A glutamate on one helix of the target, an archaeal PadR family transcriptional regulator, marks the site considered here. The starting nanobody wraps a turn of its CDR2 loop around this residue and meets it with backbone hydrogen bonds. All structures and outcomes below are computed rather than measured, and each statement about binding derives from a predicted interface.

Target sequence: MRGFLSFLILWLLNKKPMNGAELASEIEKRKGFRPNPGTIYPALKELTIKKVIIIKAGNGNRKIYTITPNGKEELEIAKAIFLKTFYDVISK

Starting nanobody: QVQLVESGGGLVQAGGSLRLSCAASGSTSNIILSGWYRQAPGKQRELVAAILRFGLTLYADSVKGRFTISRDNAKNTVYLQMNSLKPGDTAVYYCNLLRKRGGRIYEYWGQGTQVTVSS

Co-folded model of the target and the binder:
């Protein structure tokens, strides 16, 4: 399912704020491959534009991404979609 | 109470394009998800695309790169642009909308629109 990367980023940031490298490492642990910069940073940019995450420490050091209240709401809706889809598959 | 009106389905040649529209009317505050499902004969209904309240989008892998969901909030309308259509995209396409009110989630469905892709 496409859009899973953005969901996983929100889910990870709901645990704690992280920079891009930390996010890539956490995704690698869970998926078995590290997302390349051409994939993860456009996703972070889109999530930032949509105001579901924000950047806290962008003064020339590594950017720290933090989930917003809107992002938490979006995450809960996305969880419900995944659960509904998974339930339909296993209940057949 | 929400009413969903779908349009844009029809017969199209493989490789062609269609744009589906779903206009919502009635009590349309607090829409948290708009999306499209499809069901081919003999198959389960499957999610095609969804756009969430704050713009996160989800797509089935089978339509990745060919379909684009979009939304016009002023018109309470969601669109599905379907490009590079294949015979395997033939199905009834259903508009789906989730609305949150008083801590409860209400689900609404359109009546469906037929999309037929010929070889």
């Amino acid at each position: 399912m496409r859009g899973f990367l953005s969901f996983l980023i929100l889910w990870l940031l709901n645990k704690k704020p992280m920079n891009g490298a930390e996010l890539a490492s956490e995704i690698e642990k869970r998926k078995g491959f590290r997302p390349n910069p051409g994939t993860i940073y456009p996703a972070l940019k889109e999530l930032t534009i949509k105001k579901v995450i924000i950047i806290k420490a962008g003064n020339g050091n590594r950017k720290i991404y933090t989930i917003t209240p809107n992002g938490k709401e979006e995450l809960e809706i996305a969880k419900a979609i995944f659960l509904k889809t998974f339930y339909d598959v296993i209940s057949k | 109470q929400v009413q969903l009106v779908e349009s844009g389905g029809g017969l199209v040649q493989a490789g062609g394009s269609l744009r589906l529209s779903c206009a919502a009317s009635g009590s349309t505050s607090n829409i948290i998800l708009s999306g499209w499902y499809r069901q081919a004969p003999g198959k389960q209904r499957e999610l095609v695309a969804a756009i969430l309240r704050f713009g996160l989008t989800l797509y089935a892998d089978s339509v990745k790169g060919r379909f684009t969901i979009s939304r016009d909030n002023a018109k309470n309308t969601v669109y599905l642009q379907m490009n590079s259509l294949k015979p395997g995209d033939t199905a009834v396409y259903y508009c789906n909308l989730l609305r949150k009110r008083g801590g409860r989630i209400y689900e609404y469905w359109g009546q469906g629109t037929q999309v037929t892709v010929s070889s």

Numbering runs sequentially along each chain and follows no antibody scheme. The glutamate is target Glu74, and its partners are binder Arg53, Phe54, Gly55 and Leu56. Beside it, target Ile77, Ala78 and Ile81 form a nonpolar strip covered by binder Ile32, Leu33, Leu52 and Leu58. Binder Arg53 and Glu107 make salt bridges with target Glu73 and Lys84, respectively, while binder Tyr59 and Asp61 hydrogen-bond to the backbone at the target's N terminus. Each step mutates the running best, initially this design, and is compared with it.

In step 1, p.Phe54Tyr and p.Gly55Arg are made together, and predicted affinity decreases. Binder Phe54 originally lies against target Val52, Asn70, Glu73 and Glu74, and the Gly55 backbone bonds to Glu74. The variant cannot be placed reliably, so its contacts are unknown. An added hydroxyl or a long charged side chain may crowd the turn.

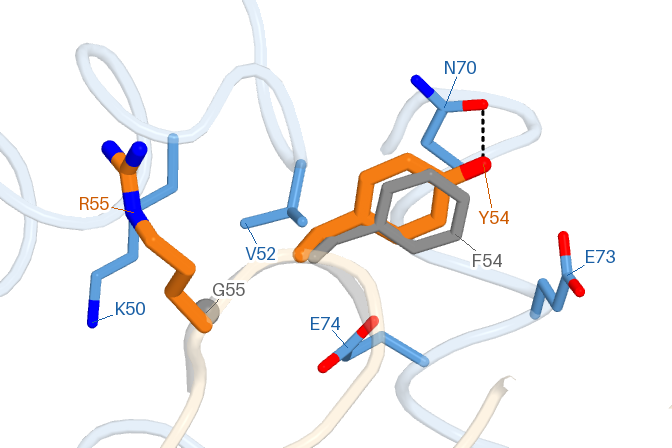
The mutations p.Phe54Tyr and p.Gly55Arg, with old side chains in gray, new ones in orange, and target Lys50, Val52, Asn70, Glu73 and Glu74 in blue. Here and below, any dashes link polar atoms that lie close in one sampled model; a bond that most other predictions lack is treated as absent in the text.

Step 2 combines p.Gly55Tyr with p.Thr57Tyr and is expected to reduce affinity. Binder Thr57 only grazes target Arg2 and Gly3, whereas Gly55 belongs to the turn around Glu74. No dependable binding geometry emerges. Glycine allows backbone angles that other residues resist, so strain at position 55 is plausible, although either tyrosine could be responsible.

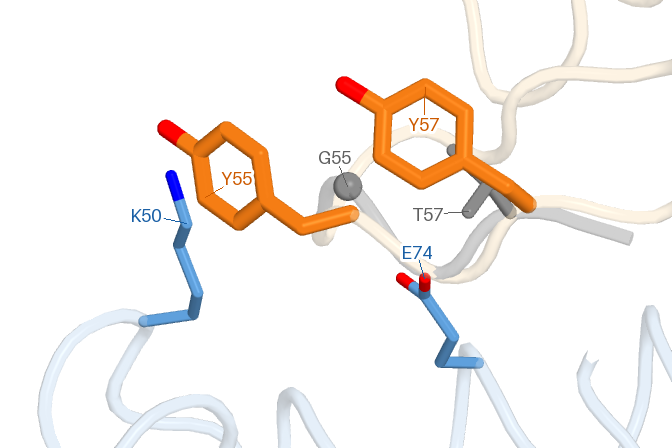
The mutations p.Gly55Tyr and p.Thr57Tyr near target Lys50 and Glu74.

Step 3 makes p.Phe54Gly alone, and predicted affinity falls sharply. Glycine could in principle keep the backbone bond to target Glu74, but it has no ring to cover Val52, Asn70 and Glu73, and the binder's placement becomes uncertain. The phenyl ring probably anchors the loop, and a second consecutive glycine may also loosen it.

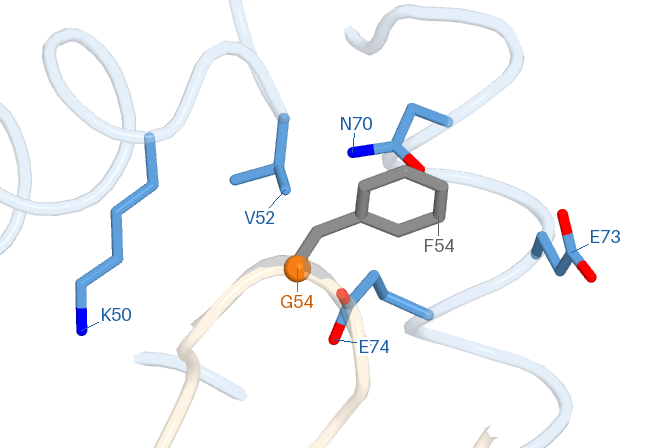
The mutation p.Phe54Gly beside target Val52, Asn70, Glu73 and Glu74.

Step 4 introduces p.Ile32Leu and p.Leu56Met, and predicted affinity increases. In CDR1, binder Leu32 touches target Ile77 just as isoleucine does. Binder Met56 retains the contacts with target Ser6 and Glu74 and also reaches Phe7 and Leu10, suggesting that a longer, flexible chain suits this nonpolar recess. Elsewhere, binder Arg53 settles against target Glu73, and binder Lys64 leaves target Arg2. Neither mutation is tested separately, and both are carried forward.

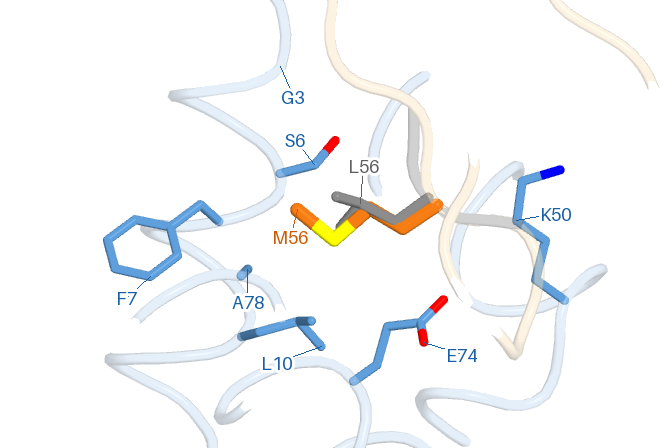
The mutation p.Leu56Met among target Ser6, Phe7, Leu10 and Glu74.

With p.Leu33Trp and p.Leu52Val in step 5, the modelled interaction gets much weaker. In the running best, both leucines rest on target Ile77 and Ile81, and Leu52 also meets Glu74 and Ala78. The variant has no trustworthy pose. Tryptophan may be too bulky for this strip, or valine too short to cover it.

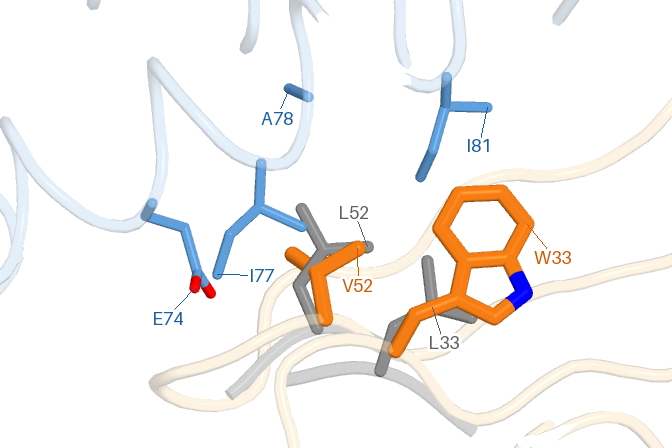
The mutations p.Leu52Val and p.Leu33Trp, laid onto the earlier design's pose, with target Glu74, Ile77, Ala78 and Ile81.

Step 6 tests p.Thr28Ile, which leaves predicted affinity essentially unchanged. Neither side chain at this CDR1 position makes a persistent contact with the target, so the added nonpolar surface presumably has nothing to bury against. The running best keeps Thr28.

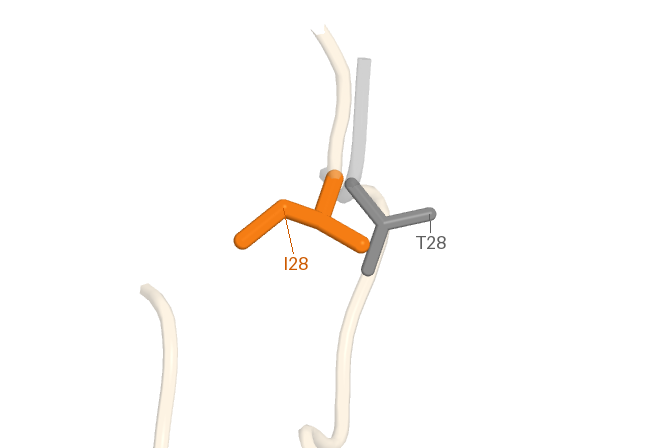
The mutation p.Thr28Ile, with no target residue near enough to draw.

The mutation in step 7, p.Phe54Arg, is strongly disfavored by the calculation. A positive charge might seem suited to a position next to target Glu73 and Glu74, yet the complex no longer takes a well-defined form. The likely reading is that this spot calls for a flat nonpolar group against target Val52 and the carbon portions of those glutamates.

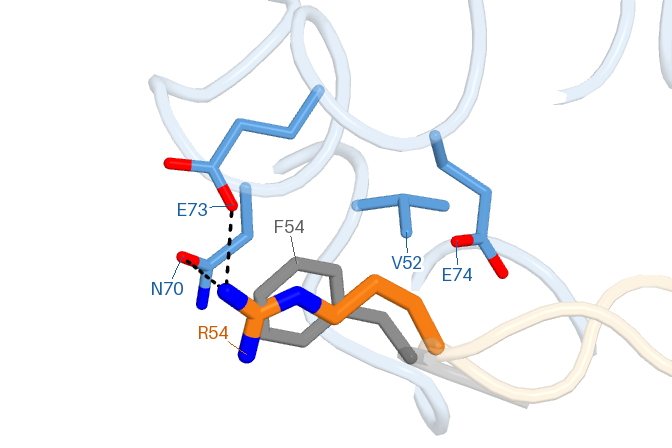
The mutation p.Phe54Arg beside target Val52, Asn70, Glu73 and Glu74.

Step 8 pairs p.Phe54Tyr with p.Gly55Pro, and predicted affinity decreases steeply. The new contacts cannot be assigned with confidence. Proline restricts the backbone and lacks an amide hydrogen, so it would be a poor substitute in a turn that bonds to target Glu74. The tyrosine may contribute as well.

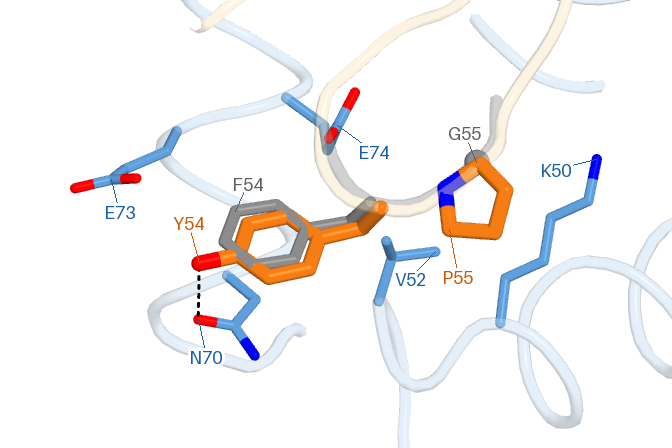
The mutations p.Phe54Tyr and p.Gly55Pro with target Lys50, Val52, Asn70, Glu73 and Glu74.

In step 9, p.Tyr59Ala and p.Glu107Tyr are expected to reduce affinity. Binder Ala59 preserves the backbone hydrogen bond with target Arg2 but gives up the tyrosine's packing against it. In CDR3, Tyr107 leans on target Lys84 where glutamate forms a salt bridge. Either the lost packing or the lost charge pair could account for the result.

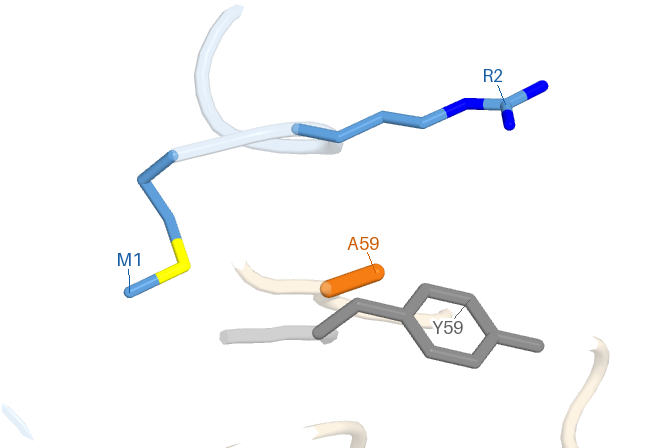
The mutation p.Tyr59Ala next to target Met1 and Arg2.

Step 10 introduces p.Met56Trp and p.Leu58Phe, and the modelled interaction gets far weaker. Beforehand, binder Met56 fits against target Ser6, Phe7 and Leu10, and binder Leu58 against target Gly3, Ile81 and Phe82. With both enlarged, no reliable arrangement is found. Overfilling is a reasonable inference, but this step alone cannot locate it.

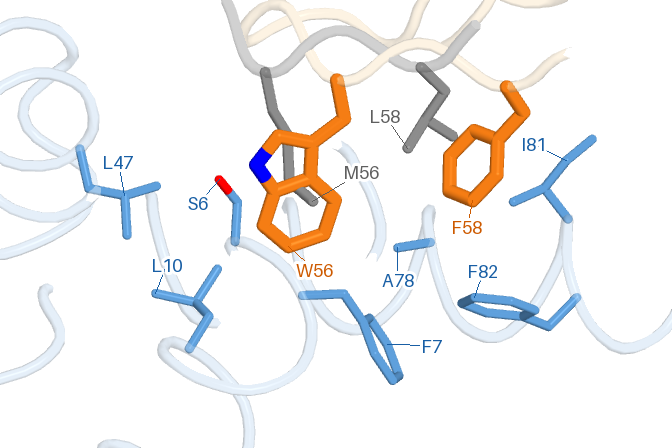
The mutations p.Met56Trp and p.Leu58Phe among target Ser6, Phe7, Leu10, Leu47, Ile81 and Phe82.

Step 11 makes p.Leu58Phe by itself, and predicted affinity rises. The ring keeps the contacts with target Gly3, Ile81 and Phe82 and adds Met1, Phe7 and Ala78. It appears to fill a partly aromatic hollow between the target's N-terminal segment and the Glu74 helix. The comparison implicates Trp56, alone or in combination with this ring, in the previous result. Phe58 joins the running best.

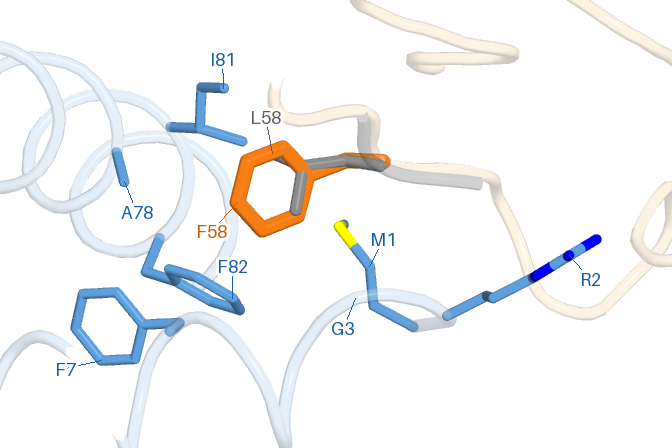
The mutation p.Leu58Phe among target Met1, Gly3, Phe7, Ala78, Ile81 and Phe82.

Step 12 combines p.Leu52Phe and p.Tyr59Phe, which are heavily disfavored by the calculation. Binder Phe52 gains target Phe7, but position 59 loses its hold on target Arg2, including the backbone bond. Binder Phe54 leaves target Val52, and binder Phe58 exchanges target Gly3 and Ala78 for Phe4. The larger residue at 52 may displace its neighbors, although the missing hydroxyl at 59 cannot be excluded as a cause.

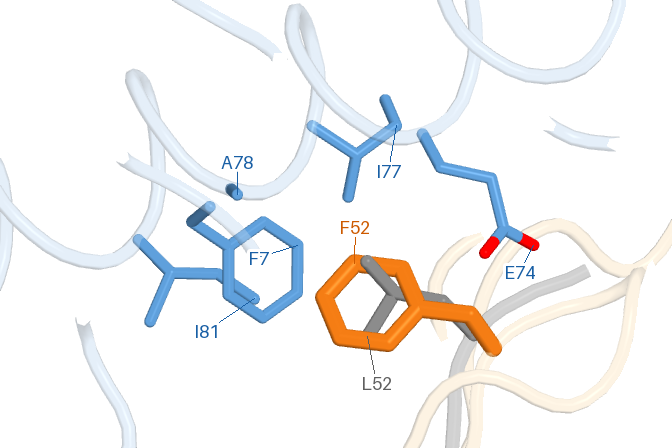
The mutation p.Leu52Phe with target Phe7, Glu74, Ile77, Ala78 and Ile81.

After p.Ala50Leu and p.Gly55Leu in step 13, predicted affinity falls markedly. Binder Leu50 rests on target Ile81, which alanine scarcely reaches, and binder Leu55 keeps the Glu74 bond while touching and hydrogen-bonding to target Lys50. However, binder Phe58 loses target Ala78, binder Gln44 loses target Lys92, and binder Lys64 approaches the like-charged target Arg2. The local gains may come at the cost of how the whole nanobody sits.

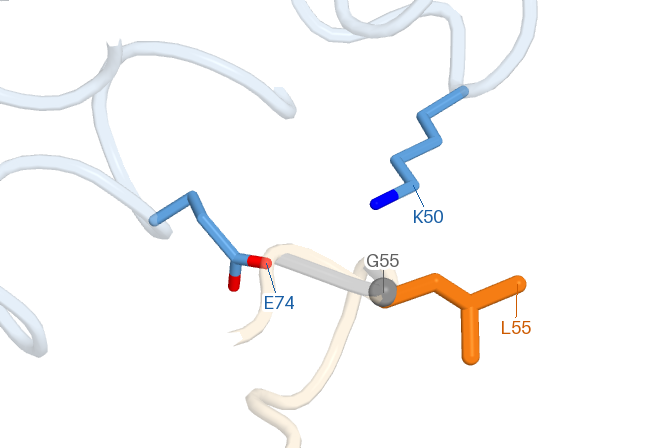
The mutation p.Gly55Leu near target Lys50 and Glu74.

In step 14, p.Phe54Lys and p.Tyr59Met are expected to reduce affinity greatly. They remove the rings that lie on target Val52 and Arg2, respectively, and the resulting pose is too uncertain to interpret. The outcome resembles that of arginine at 54, though the methionine's share is unknown.

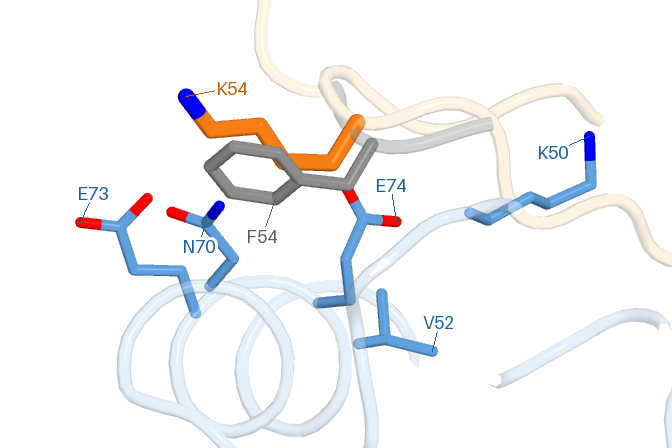
The mutation p.Phe54Lys beside target Val52, Asn70, Glu73 and Glu74.

Step 15 applies p.Gly55Ser and p.Phe58Asn, and predicted affinity decreases by a wide margin. The variant cannot be positioned with any assurance. A small polar amide is probably ill suited to the hollow lined by target Phe7, Ile81 and Phe82, and serine may also disturb the turn at Glu74.

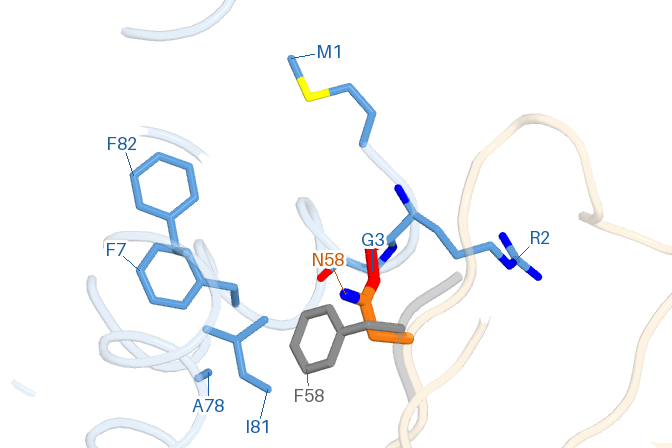
The mutation p.Phe58Asn among target Met1, Gly3, Phe7, Ala78, Ile81 and Phe82.

With p.Leu33Val in step 16, the modelled interaction stays about as strong. Valine still touches target Ile77, but both it and binder Phe58 lose contact with target Ile81. These contacts do not explain the unchanged outcome, though position 33 seems to tolerate a smaller aliphatic residue. Leu33 is retained.

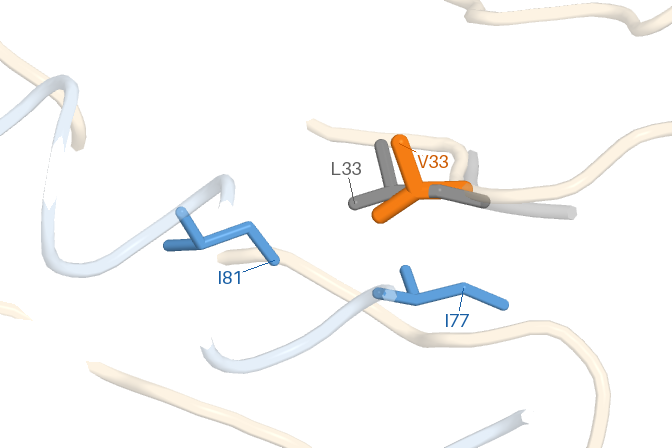
The mutation p.Leu33Val next to target Ile77 and Ile81.

Step 17 pairs p.Arg53Lys with p.Ile105Asp and is expected to enhance affinity. Binder Lys53 keeps the salt bridge with target Glu73 and the backbone bond to Glu74, and it adds packing against Ile77, presumably through its methylene chain. Position 105 in CDR3 has no lasting target contact before or after, and binder Gln44 parts from target Lys92. The contacts suggest a role for lysine, but the effects are not separated. Both mutations enter the running best.

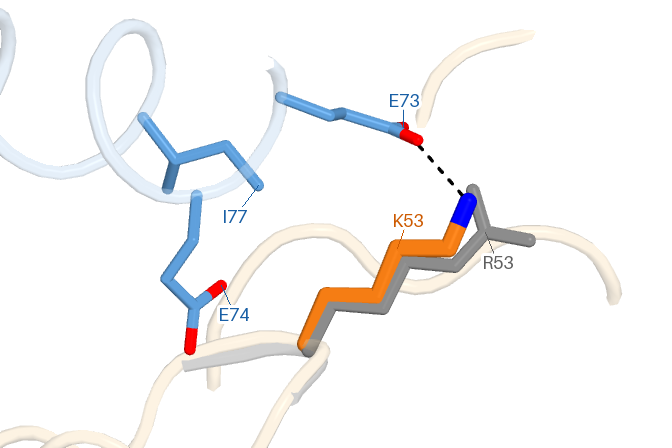
The mutation p.Arg53Lys with target Glu73, Glu74 and Ile77.

Step 18 introduces p.Lys53Arg and p.Met56Phe, and predicted affinity falls substantially. Restoring arginine gives up target Ile77. Binder Met56 by now touches target Ser6, Leu10, Leu47 and Glu74, and phenylalanine adds Phe7. Yet binder Phe58 loses target Met1 and Gly3, and binder Tyr59 loses its backbone bond to target Arg2. Since earlier designs accommodate Arg53, the rigid ring at 56 is the likelier cause, perhaps by prying the binder from the target's N terminus.

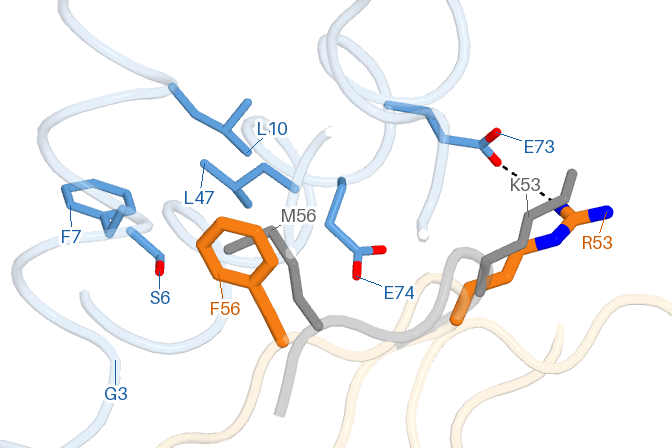
The mutations p.Met56Phe and p.Lys53Arg with target Ser6, Phe7, Leu10, Leu47, Glu73 and Glu74.

The overall best is the design from step 17, which carries p.Ile32Leu, p.Arg53Lys, p.Leu56Met, p.Leu58Phe and p.Ile105Asp. Its predicted affinity is far higher than that of the starting nanobody, and its interface is modelled with confidence.

Final nanobody: QVQLVESGGGLVQAGGSLRLSCAASGSTSNILLSGWYRQAPGKQRELVAAILKFGMTFYADSVKGRFTISRDNAKNTVYLQMNSLKPGDTAVYYCNLLRKRGGRDYEYWGQGTQVTVSS

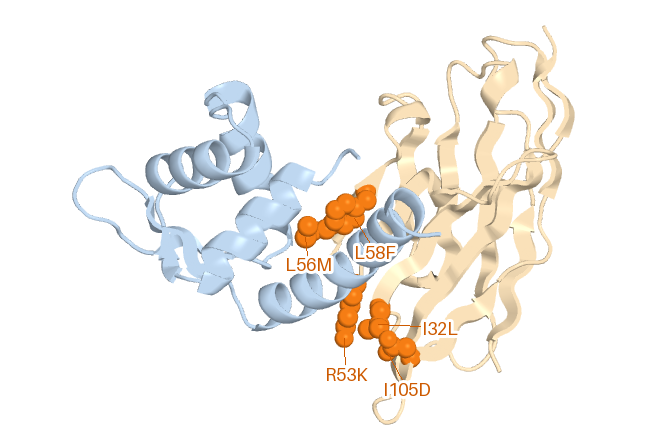
The whole final complex, with the target in pale blue, the binder in pale orange and the side chains that differ from the start as orange spheres.

The predictions favor a binder whose CDR2 carries the interface, with the backbone of positions 53 to 56 bonded to target Glu74. In that turn they favor a positive residue at 53 to pair with target Glu73, phenylalanine at 54, glycine at 55 and a flexible nonpolar chain such as methionine at 56. An aromatic ring at binder position 58 suits the hollow by target Phe7 and Phe82, while medium aliphatic residues at binder positions 32, 33 and 52 cover the strip around target Ile77 and Ile81. At the edges, the favored designs keep binder Tyr59 against target Arg2 and binder Glu107 paired with target Lys84.

The clearest changes to avoid are glycine or arginine at position 54, each strongly disfavored on its own. The calculations also argue against replacing Gly55, resizing Leu52, placing an aromatic ring at 56 or making 58 polar, although that evidence comes from paired mutations. Added bulk is favored where it extends existing packing, and disfavored where neighboring residues give up their contacts to make room.